Student: The target is a DUF1569 domain-containing protein from Planctomycetota, possibly just one domain of it. Its sequence is: MPVDTAKVEGRRQLKFSTLDDILAELERLNQSKLRTLGNWSPGQILRHLSVPMDWCLDGAKVQAPWYVRLFGWFMKNRFLRNPMPAGFALPEATAKYLVPEETSWEEGLRILRTSIQRLKTESQRHRSPFLGELTREQWDQLHCRHAELHLSFLIPEAV

The starting design, a 67-residue minibinder, is: SDEIYKGMTFNQLFKRAMQLAEEADGAGGDEEEEEELSEEEKAERRRKREESAKVELLAIAKYAEEQ

Predicted structure:
Amino acid sequence: MPVDTAKVEGRRQLKFSTLDDILAELERLNQSKLRTLGNWSPGQILRHLSVPMDWCLDGAKVQAPWYVRLFGWFMKNRFLRNPMPAGFALPEATAKYLVPEETSWEEGLRILRTSIQRLKTESQRHRSPFLGELTREQWDQLHCRHAELHLSFLIPEAV
Amino acid sequence: SDEIYKGMTFNQLFKRAMQLAEEADGAGGDEEEEEELSEEEKAERRRKREESAKVELLAIAKYAEEQ
Repeated sequence: MPVDTAKVEGRRQLKFSTLDDILAELERLNQSKLRTLGNWSPGQILRHLSVPMDWCLDGAKVQAPWYVRLFGWFMKNRFLRNPMPAGFALPEATAKYLVPEETSWEEGLRILRTSIQRLKTESQRHRSPFLGELTREQWDQLHCRHAELHLSFLIPEAV
Repeated sequence: SDEIYKGMTFNQLFKRAMQLAEEADGAGGDEEEEEELSEEEKAERRRKREESAKVELLAIAKYAEEQ
């Protein structure tokens, strides 16, 4: 039975201010045995996190409907400054591009490190398919909020 | 009206907004009835769903900003 991620208890409370904070957390997690509270494996989580990072650099393959984009534009600062809600379904046309394929931890870590390195070295950004035009700094904050959400499902255990 | 959002957290408002977006995309539509419609009728139905979604999404956004 799939876990209802909106009702998961025990998620870690993470706060990232910069992309380097995400990398530091990945290094801590890489030194631990990991248990997930959600439906995705640890590697799938990392692959999923890389998708919007690559999309902001390369251009998204999907675009939210115009009425959703209007809502996102209006709510932009709330999304950038507040924790991202867990467990919400996206429209199926969008969701299929966001569900990660089976991915090992090692492969997911390689992918995510690569995406973050690109974010640190490449300057141009495409518009958000949900929130519209964002500055580089706003994109980094959105990536932080997204990482906080998904990495909260990973519980490091003592070795 | 704003009364239906009273007491809802940001997460609850966002959940409502995403459900509205899914409904407006046509995922819950009656596909058999639409198969009998002209392209013009399908377009008008889609426009009405999208406009209805826009109205409520903006109401949610306005309510959330006022909190």

What is the site like?

Tutor: It is largely hydrophobic. A helical stretch of the target presents W66, Y67, L70, F71, F74, M75, R78 and F79, and a loop adds P85 and F88. The binder meets this surface with its first and third helices. All the structures and effects here are computed, with each effect coming from a comparison of modelled interfaces, so none is a measurement. Every swap is made on the working design, the best one so far, and judged against it.

Student: What does A21I do, in the binder's first helix?

Tutor: Predicted affinity decreases. A21 only grazes the target's Y67 and V68, and with isoleucine there is no reliable model of the complex. The gap may be too narrow for a branched side chain. The starting design stays as the working design.

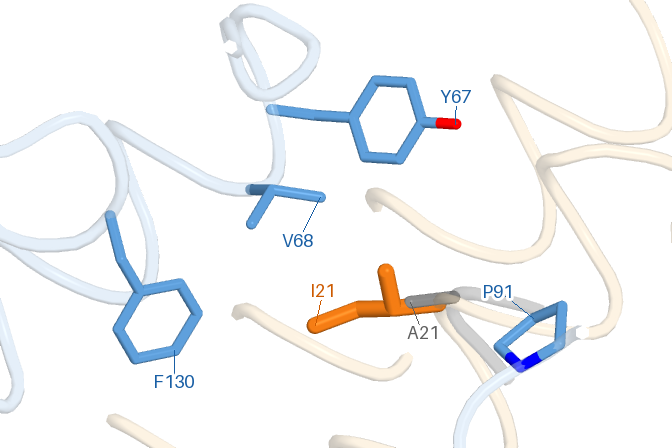
A21I near the target's Y67, V68, P91 and F130, with the old side chain gray, the new one orange and target residues blue. These views use one predicted model apiece and draw its polar contacts as dashes; the text goes by what most predictions agree on, which may be fewer bonds.

Student: And A53I, in the third helix?

Tutor: That design is predicted to bind much more weakly, so alanine stays. A53 rests against the target's Y67, whereas the isoleucine version cannot be placed with confidence. Alanine probably lets the helix come close to the ring, where a larger group would push it away.

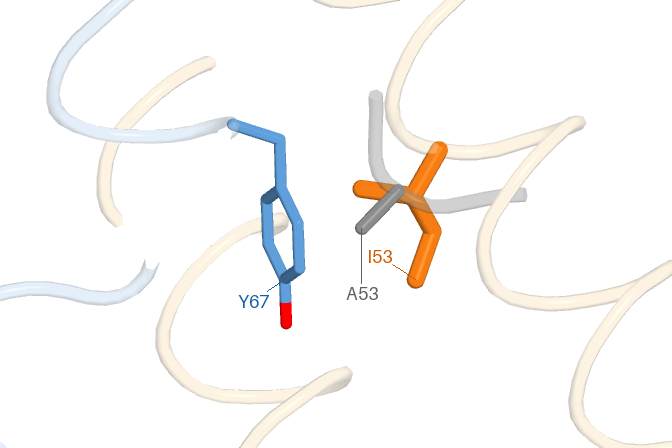
A53I beside the target's Y67.

Student: How about A17I, back in the first helix?

Tutor: It scores far below the working design and is dropped. The methyl group of A17 lies against the target's F71, and after the swap the binder's position is uncertain. I infer that extra hydrophobic bulk has nowhere to go here.

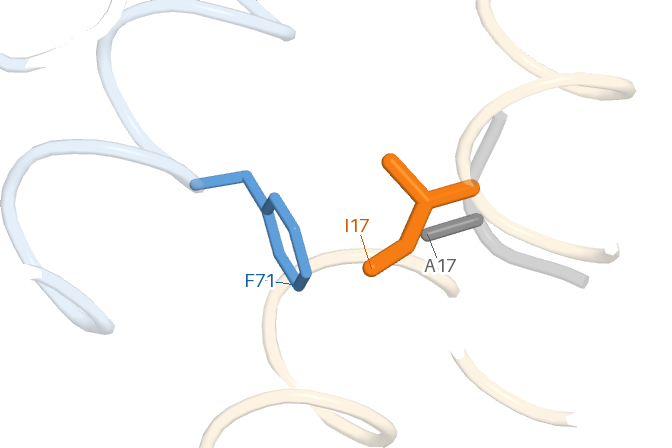
A17I and the target's F71, with the variant laid onto the earlier design's pose.

Student: What happens with K15R, also in the first helix?

Tutor: Predicted affinity is essentially unchanged. K15 leans on the target's F88. Arginine keeps that contact and the positive charge, and adds a hydrogen bond to the backbone of the target's A86. A bond at an exposed loop may gain little over bonding with water. Lysine is retained.

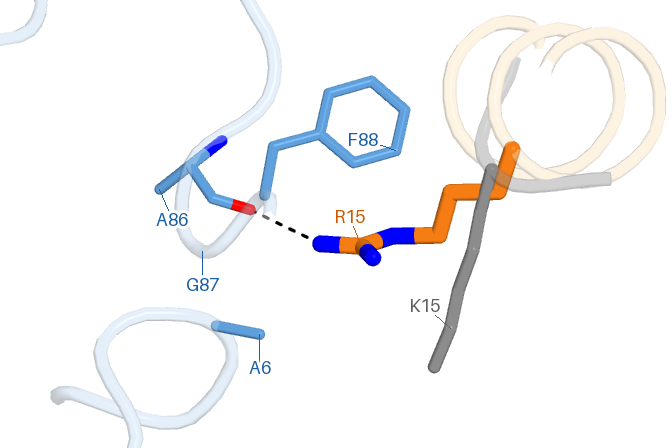
K15R beside the target's A86, G87 and F88.

Student: What about its neighbour, with F14M?

Tutor: Predicted affinity increases greatly. F14 sits against the target's F79, P85 and F88. Methionine holds all three and also reaches F71 and M75, linking the target's helical stretch to its loop. Its flexible chain plausibly fits this hollow better than a rigid ring.

Other contacts shift too. The binder's F10 picks up the target's P85, its M18 picks up L90, and its E22 forms a hydrogen bond to the backbone of E92, while its K15 leaves F88. The working design now carries F14M.

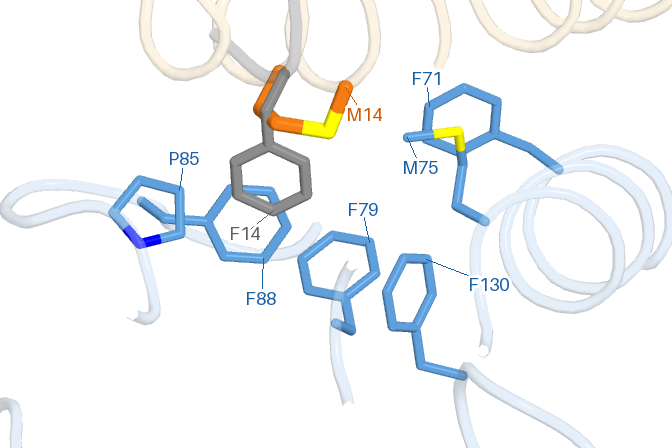
F14M among the target's F71, M75, F79, P85 and F88.

Student: What is the effect of E36G, in the second helix?

Tutor: The predicted effect is strongly negative, and the swap is discarded. E36 has no lasting contact with the target, yet the glycine version yields no trustworthy pose. The contacts don't explain this. Glycine tends to destabilize helices, so the cause might lie in the binder's own fold.

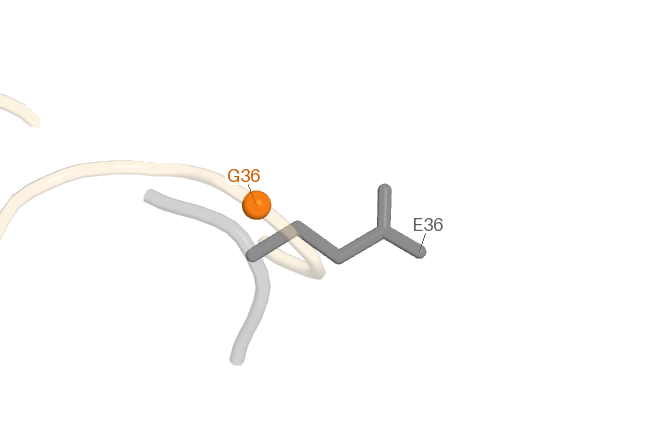
E36G, laid onto the earlier design's pose, with no target residue close enough to be drawn.

Student: And D25E, in the first helix?

Tutor: It scores far below the working design, which keeps its aspartate. D25 just brushes the target's P65, Y67 and A93, and the longer glutamate settles against P65. Meanwhile, the binder's M18 loses the target's F71 and L90, and its E22 loses the hydrogen bond to E92. The extra length seems to gain one peripheral contact by disturbing more valuable ones.

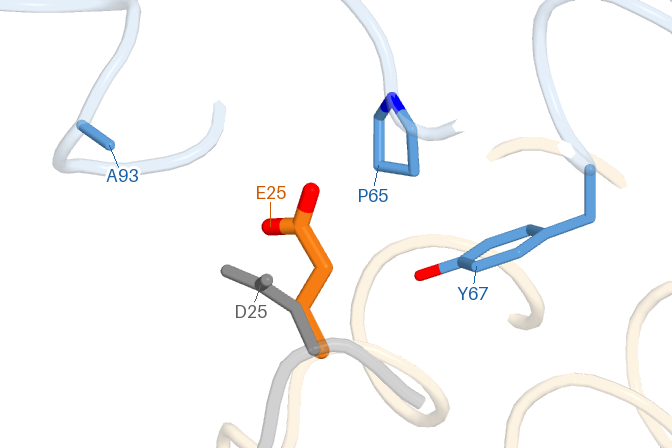
D25E near the target's P65, Y67 and A93.

Student: How does E50Q fare, in the third helix?

Tutor: This design is predicted to bind far more weakly and is set aside. E50 hydrogen-bonds to the target's W66 and lies against both W66 and Y67. Glutamine keeps only Y67. The binder's F10 also trades the target's P85 for N82, and its M18 loses L90. Although the two side chains have similar shapes, a charged carboxylate is probably the better partner for the tryptophan's ring NH.

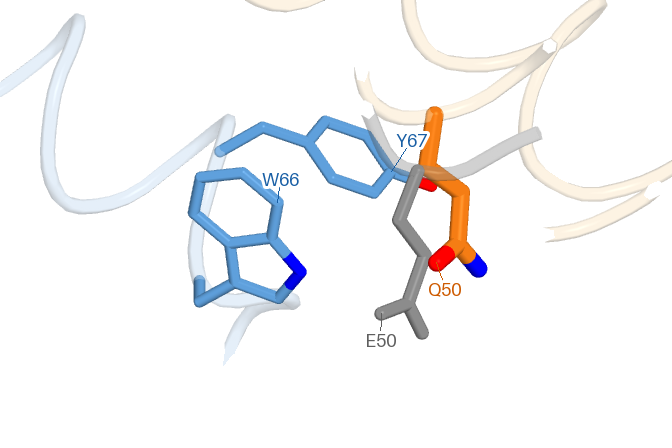
E50Q beside the target's W66 and Y67.

Student: What does F10A do, in the first helix?

Tutor: Predicted affinity decreases sharply, so phenylalanine stays. F10 spans the target's M75, R78 and P85, and with alanine the complex has no dependable arrangement. Removing the ring likely leaves that end of the hydrophobic patch uncovered.

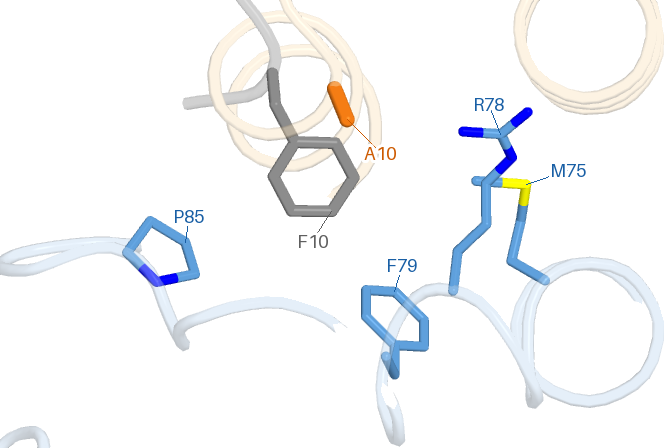
F10A with the target's M75, R78, F79 and P85.

Student: And M18L, further along that helix?

Tutor: The predicted effect is large and negative. M18 nestles among the target's F71, F88, A89 and L90, while the leucine version gets no convincing placement. Leucine is hydrophobic too, but it is shorter and branched, so the pocket appears to need methionine's reach and flexibility. M18 is kept.

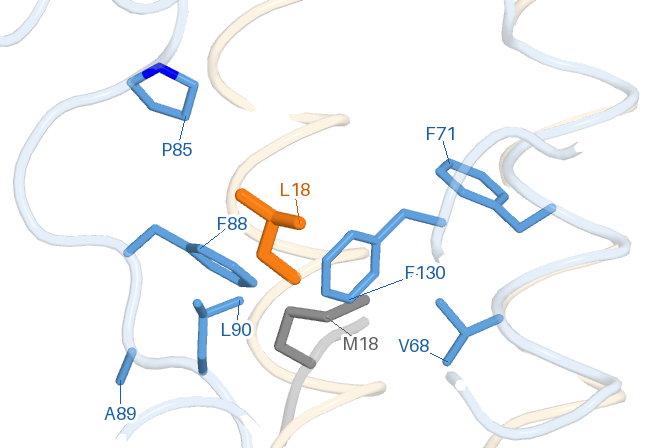
M18L among the target's V68, F71, F88, A89 and L90.

Student: What if the charge at binder position 50 is reversed, with E50K?

Tutor: Predicted affinity decreases steeply, and glutamate remains. Lysine still touches the target's W66, but gives up the hydrogen bond and the contact with Y67. The binder's A21 gains Y67, but its M14 loses the target's M75, its M18 loses L90, and its E22 no longer bonds to E92. Lysine cannot accept a hydrogen bond from tryptophan. Both replacements at position 50 lose that bond, which suggests it helps hold the whole interface in register.

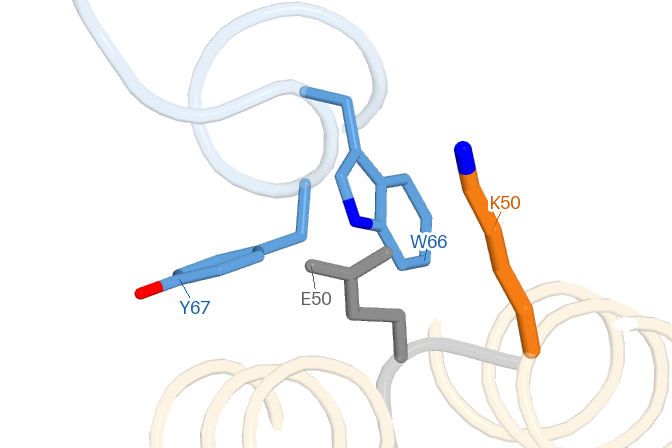
E50K next to the target's W66 and Y67.

Student: How about A61V, in the third helix?

Tutor: It is predicted to bind much more weakly and is not kept. A61 fits against the target's F71 and M75, and with valine the binding geometry is unresolved. Two more methyl groups may be too much for this spot, and valine is also less suited to a helix.

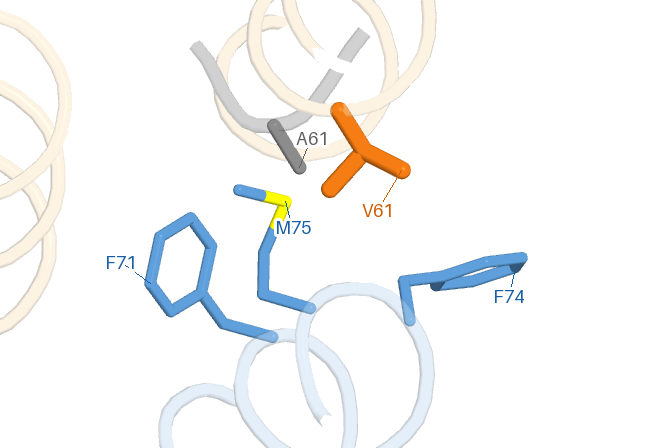
A61V facing the target's F71, F74 and M75.

Student: What comes of E65D, near the end of that helix?

Tutor: It scores below the working design, so glutamate stays. Both side chains make only marginal contact with the target's R78. Elsewhere, the binder's F10 loses the target's P85, its M18 loses L90, and its L58 loses F74. The local contacts don't account for that, though aspartate's weaker preference for helices could contribute.

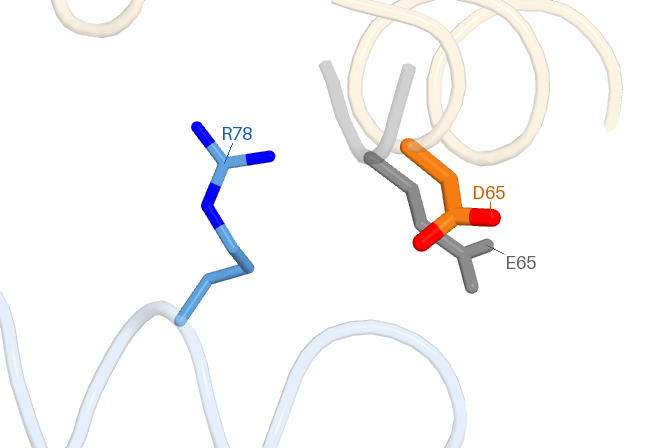
E65D near the target's R78.

Student: And A24Y, in the first helix?

Tutor: Predicted affinity decreases by a wide margin, and alanine is retained. A24 lies against the target's Y67. One might picture two tyrosines stacking, but no credible pose emerges. The target's ring is probably already too close to admit another.

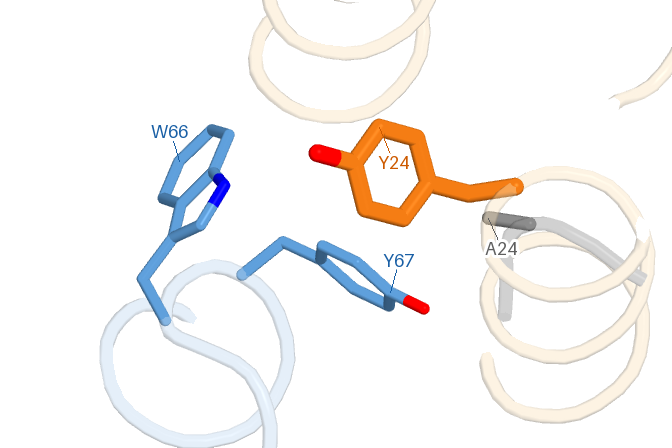
A24Y beside the target's W66 and Y67.

Student: What does A61K do?

Tutor: It scores far below the working design and is left behind. In place of alanine's snug contact with the target's F71 and M75, there is no well-defined complex. Lysine brings both length and charge to a hydrophobic spot. Since neutral valine also lowers predicted affinity, size is the likelier common cause.

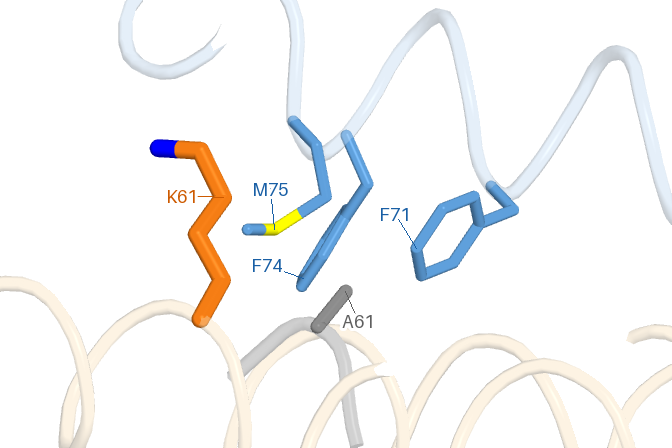
A61K with the target's F71, F74 and M75.

Student: How does L58Y turn out, in the third helix?

Tutor: The tyrosine version is predicted to bind far more weakly. L58 covers the target's L70 and F74, and after the swap the binder's orientation is unclear. A long, rigid ring with a polar tip may fit that surface less well than a compact aliphatic group. Leucine stays.

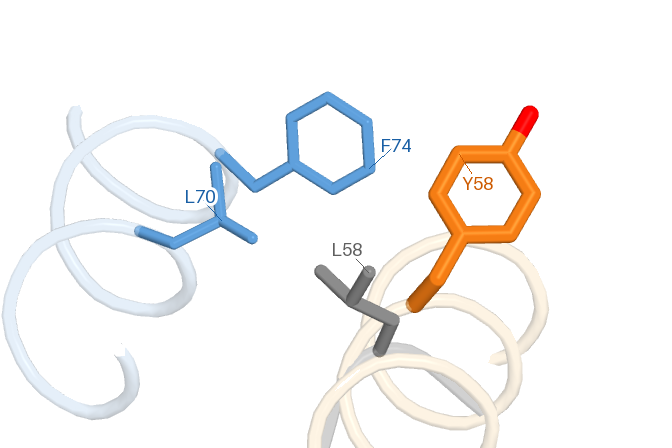
L58Y next to the target's L70 and F74.

Student: And tyrosine a turn further on, A61Y?

Tutor: The predicted effect is strongly negative, so A61 is kept. Alanine tucks in by the target's F71 and M75, but tyrosine gives no reliable pose despite the aromatic surroundings. Branched, charged and aromatic replacements all behave alike here, which points to a lack of room.

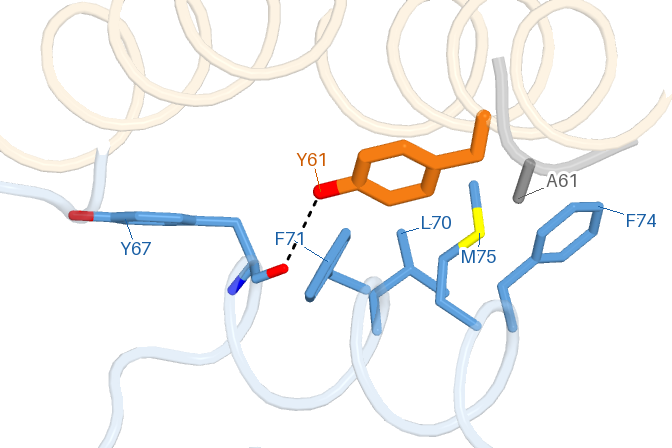
A61Y among the target's Y67, L70, F71, F74 and M75.

Student: What about E65Q?

Tutor: Predicted affinity increases. E65 only skims the target's R78, whereas glutamine hydrogen-bonds to the backbone of the target's F74 and rests against M75. Its amide can donate a hydrogen bond to a backbone carbonyl, which neither glutamate nor aspartate normally can. Being neutral may also make it easier to settle beside methionine. E65Q joins the working design.

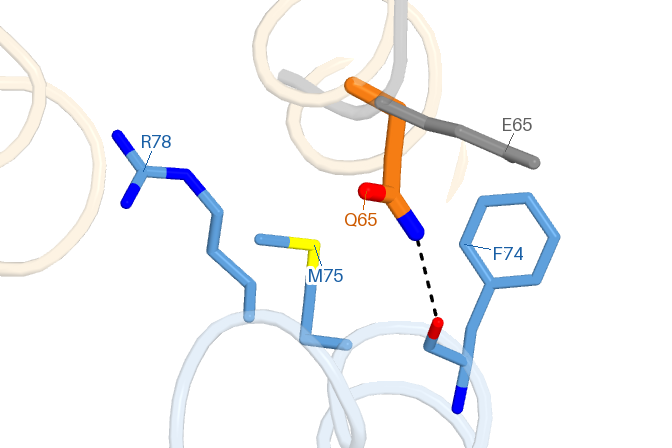
E65Q beside the target's F74, M75 and R78.

Student: Which design is best overall?

Tutor: The one carrying F14M and E65Q. It is predicted to bind much more tightly than the starting design, and its interface is modelled with confidence. Its sequence is: SDEIYKGMTFNQLMKRAMQLAEEADGAGGDEEEEEELSEEEKAERRRKREESAKVELLAIAKYAQEQ

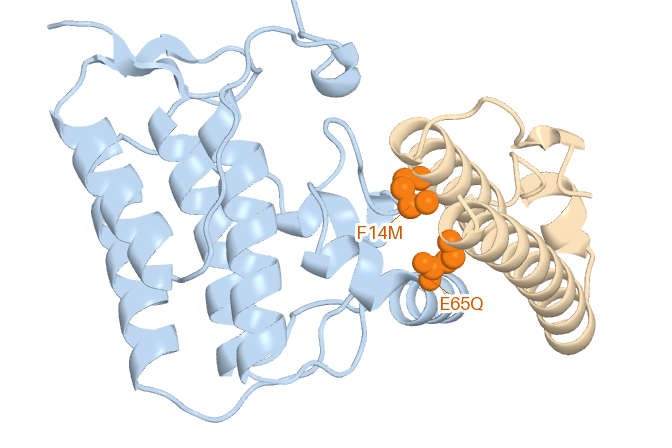
The whole final complex, with the target pale blue, the binder pale orange and the side chains changed by F14M and E65Q shown as orange spheres.

Student: So what does this target want from a binder?

Tutor: The predictions favor a closely fitted hydrophobic core. On the binder's first helix, that means a large ring at position 10, against the target's M75, R78 and P85, and flexible methionines at 14 and 18, between the target's F71 and its F88 loop. On the third helix, leucine is preferred to tyrosine at 58, over the target's L70. The binder's K54 and L57 also line the interface, though neither is varied here.

They favor alanine at binder positions 17, 21, 24, 53 and 61, near the target's Y67 and F71, where every larger replacement tried lowers predicted affinity. At the edges, they favor polar groups matched to their partners: glutamate at 50 for the target's W66, and glutamine at 65 for the backbone of its F74. Binder position 15 tolerates either lysine or arginine.

The changes they disfavor are adding bulk at those alanines, removing the ring at 10, branching at 18, lengthening the aspartate at 25, shortening the glutamate at 65, removing the negative charge at 50, and putting glycine at 36, even though it lies away from the target.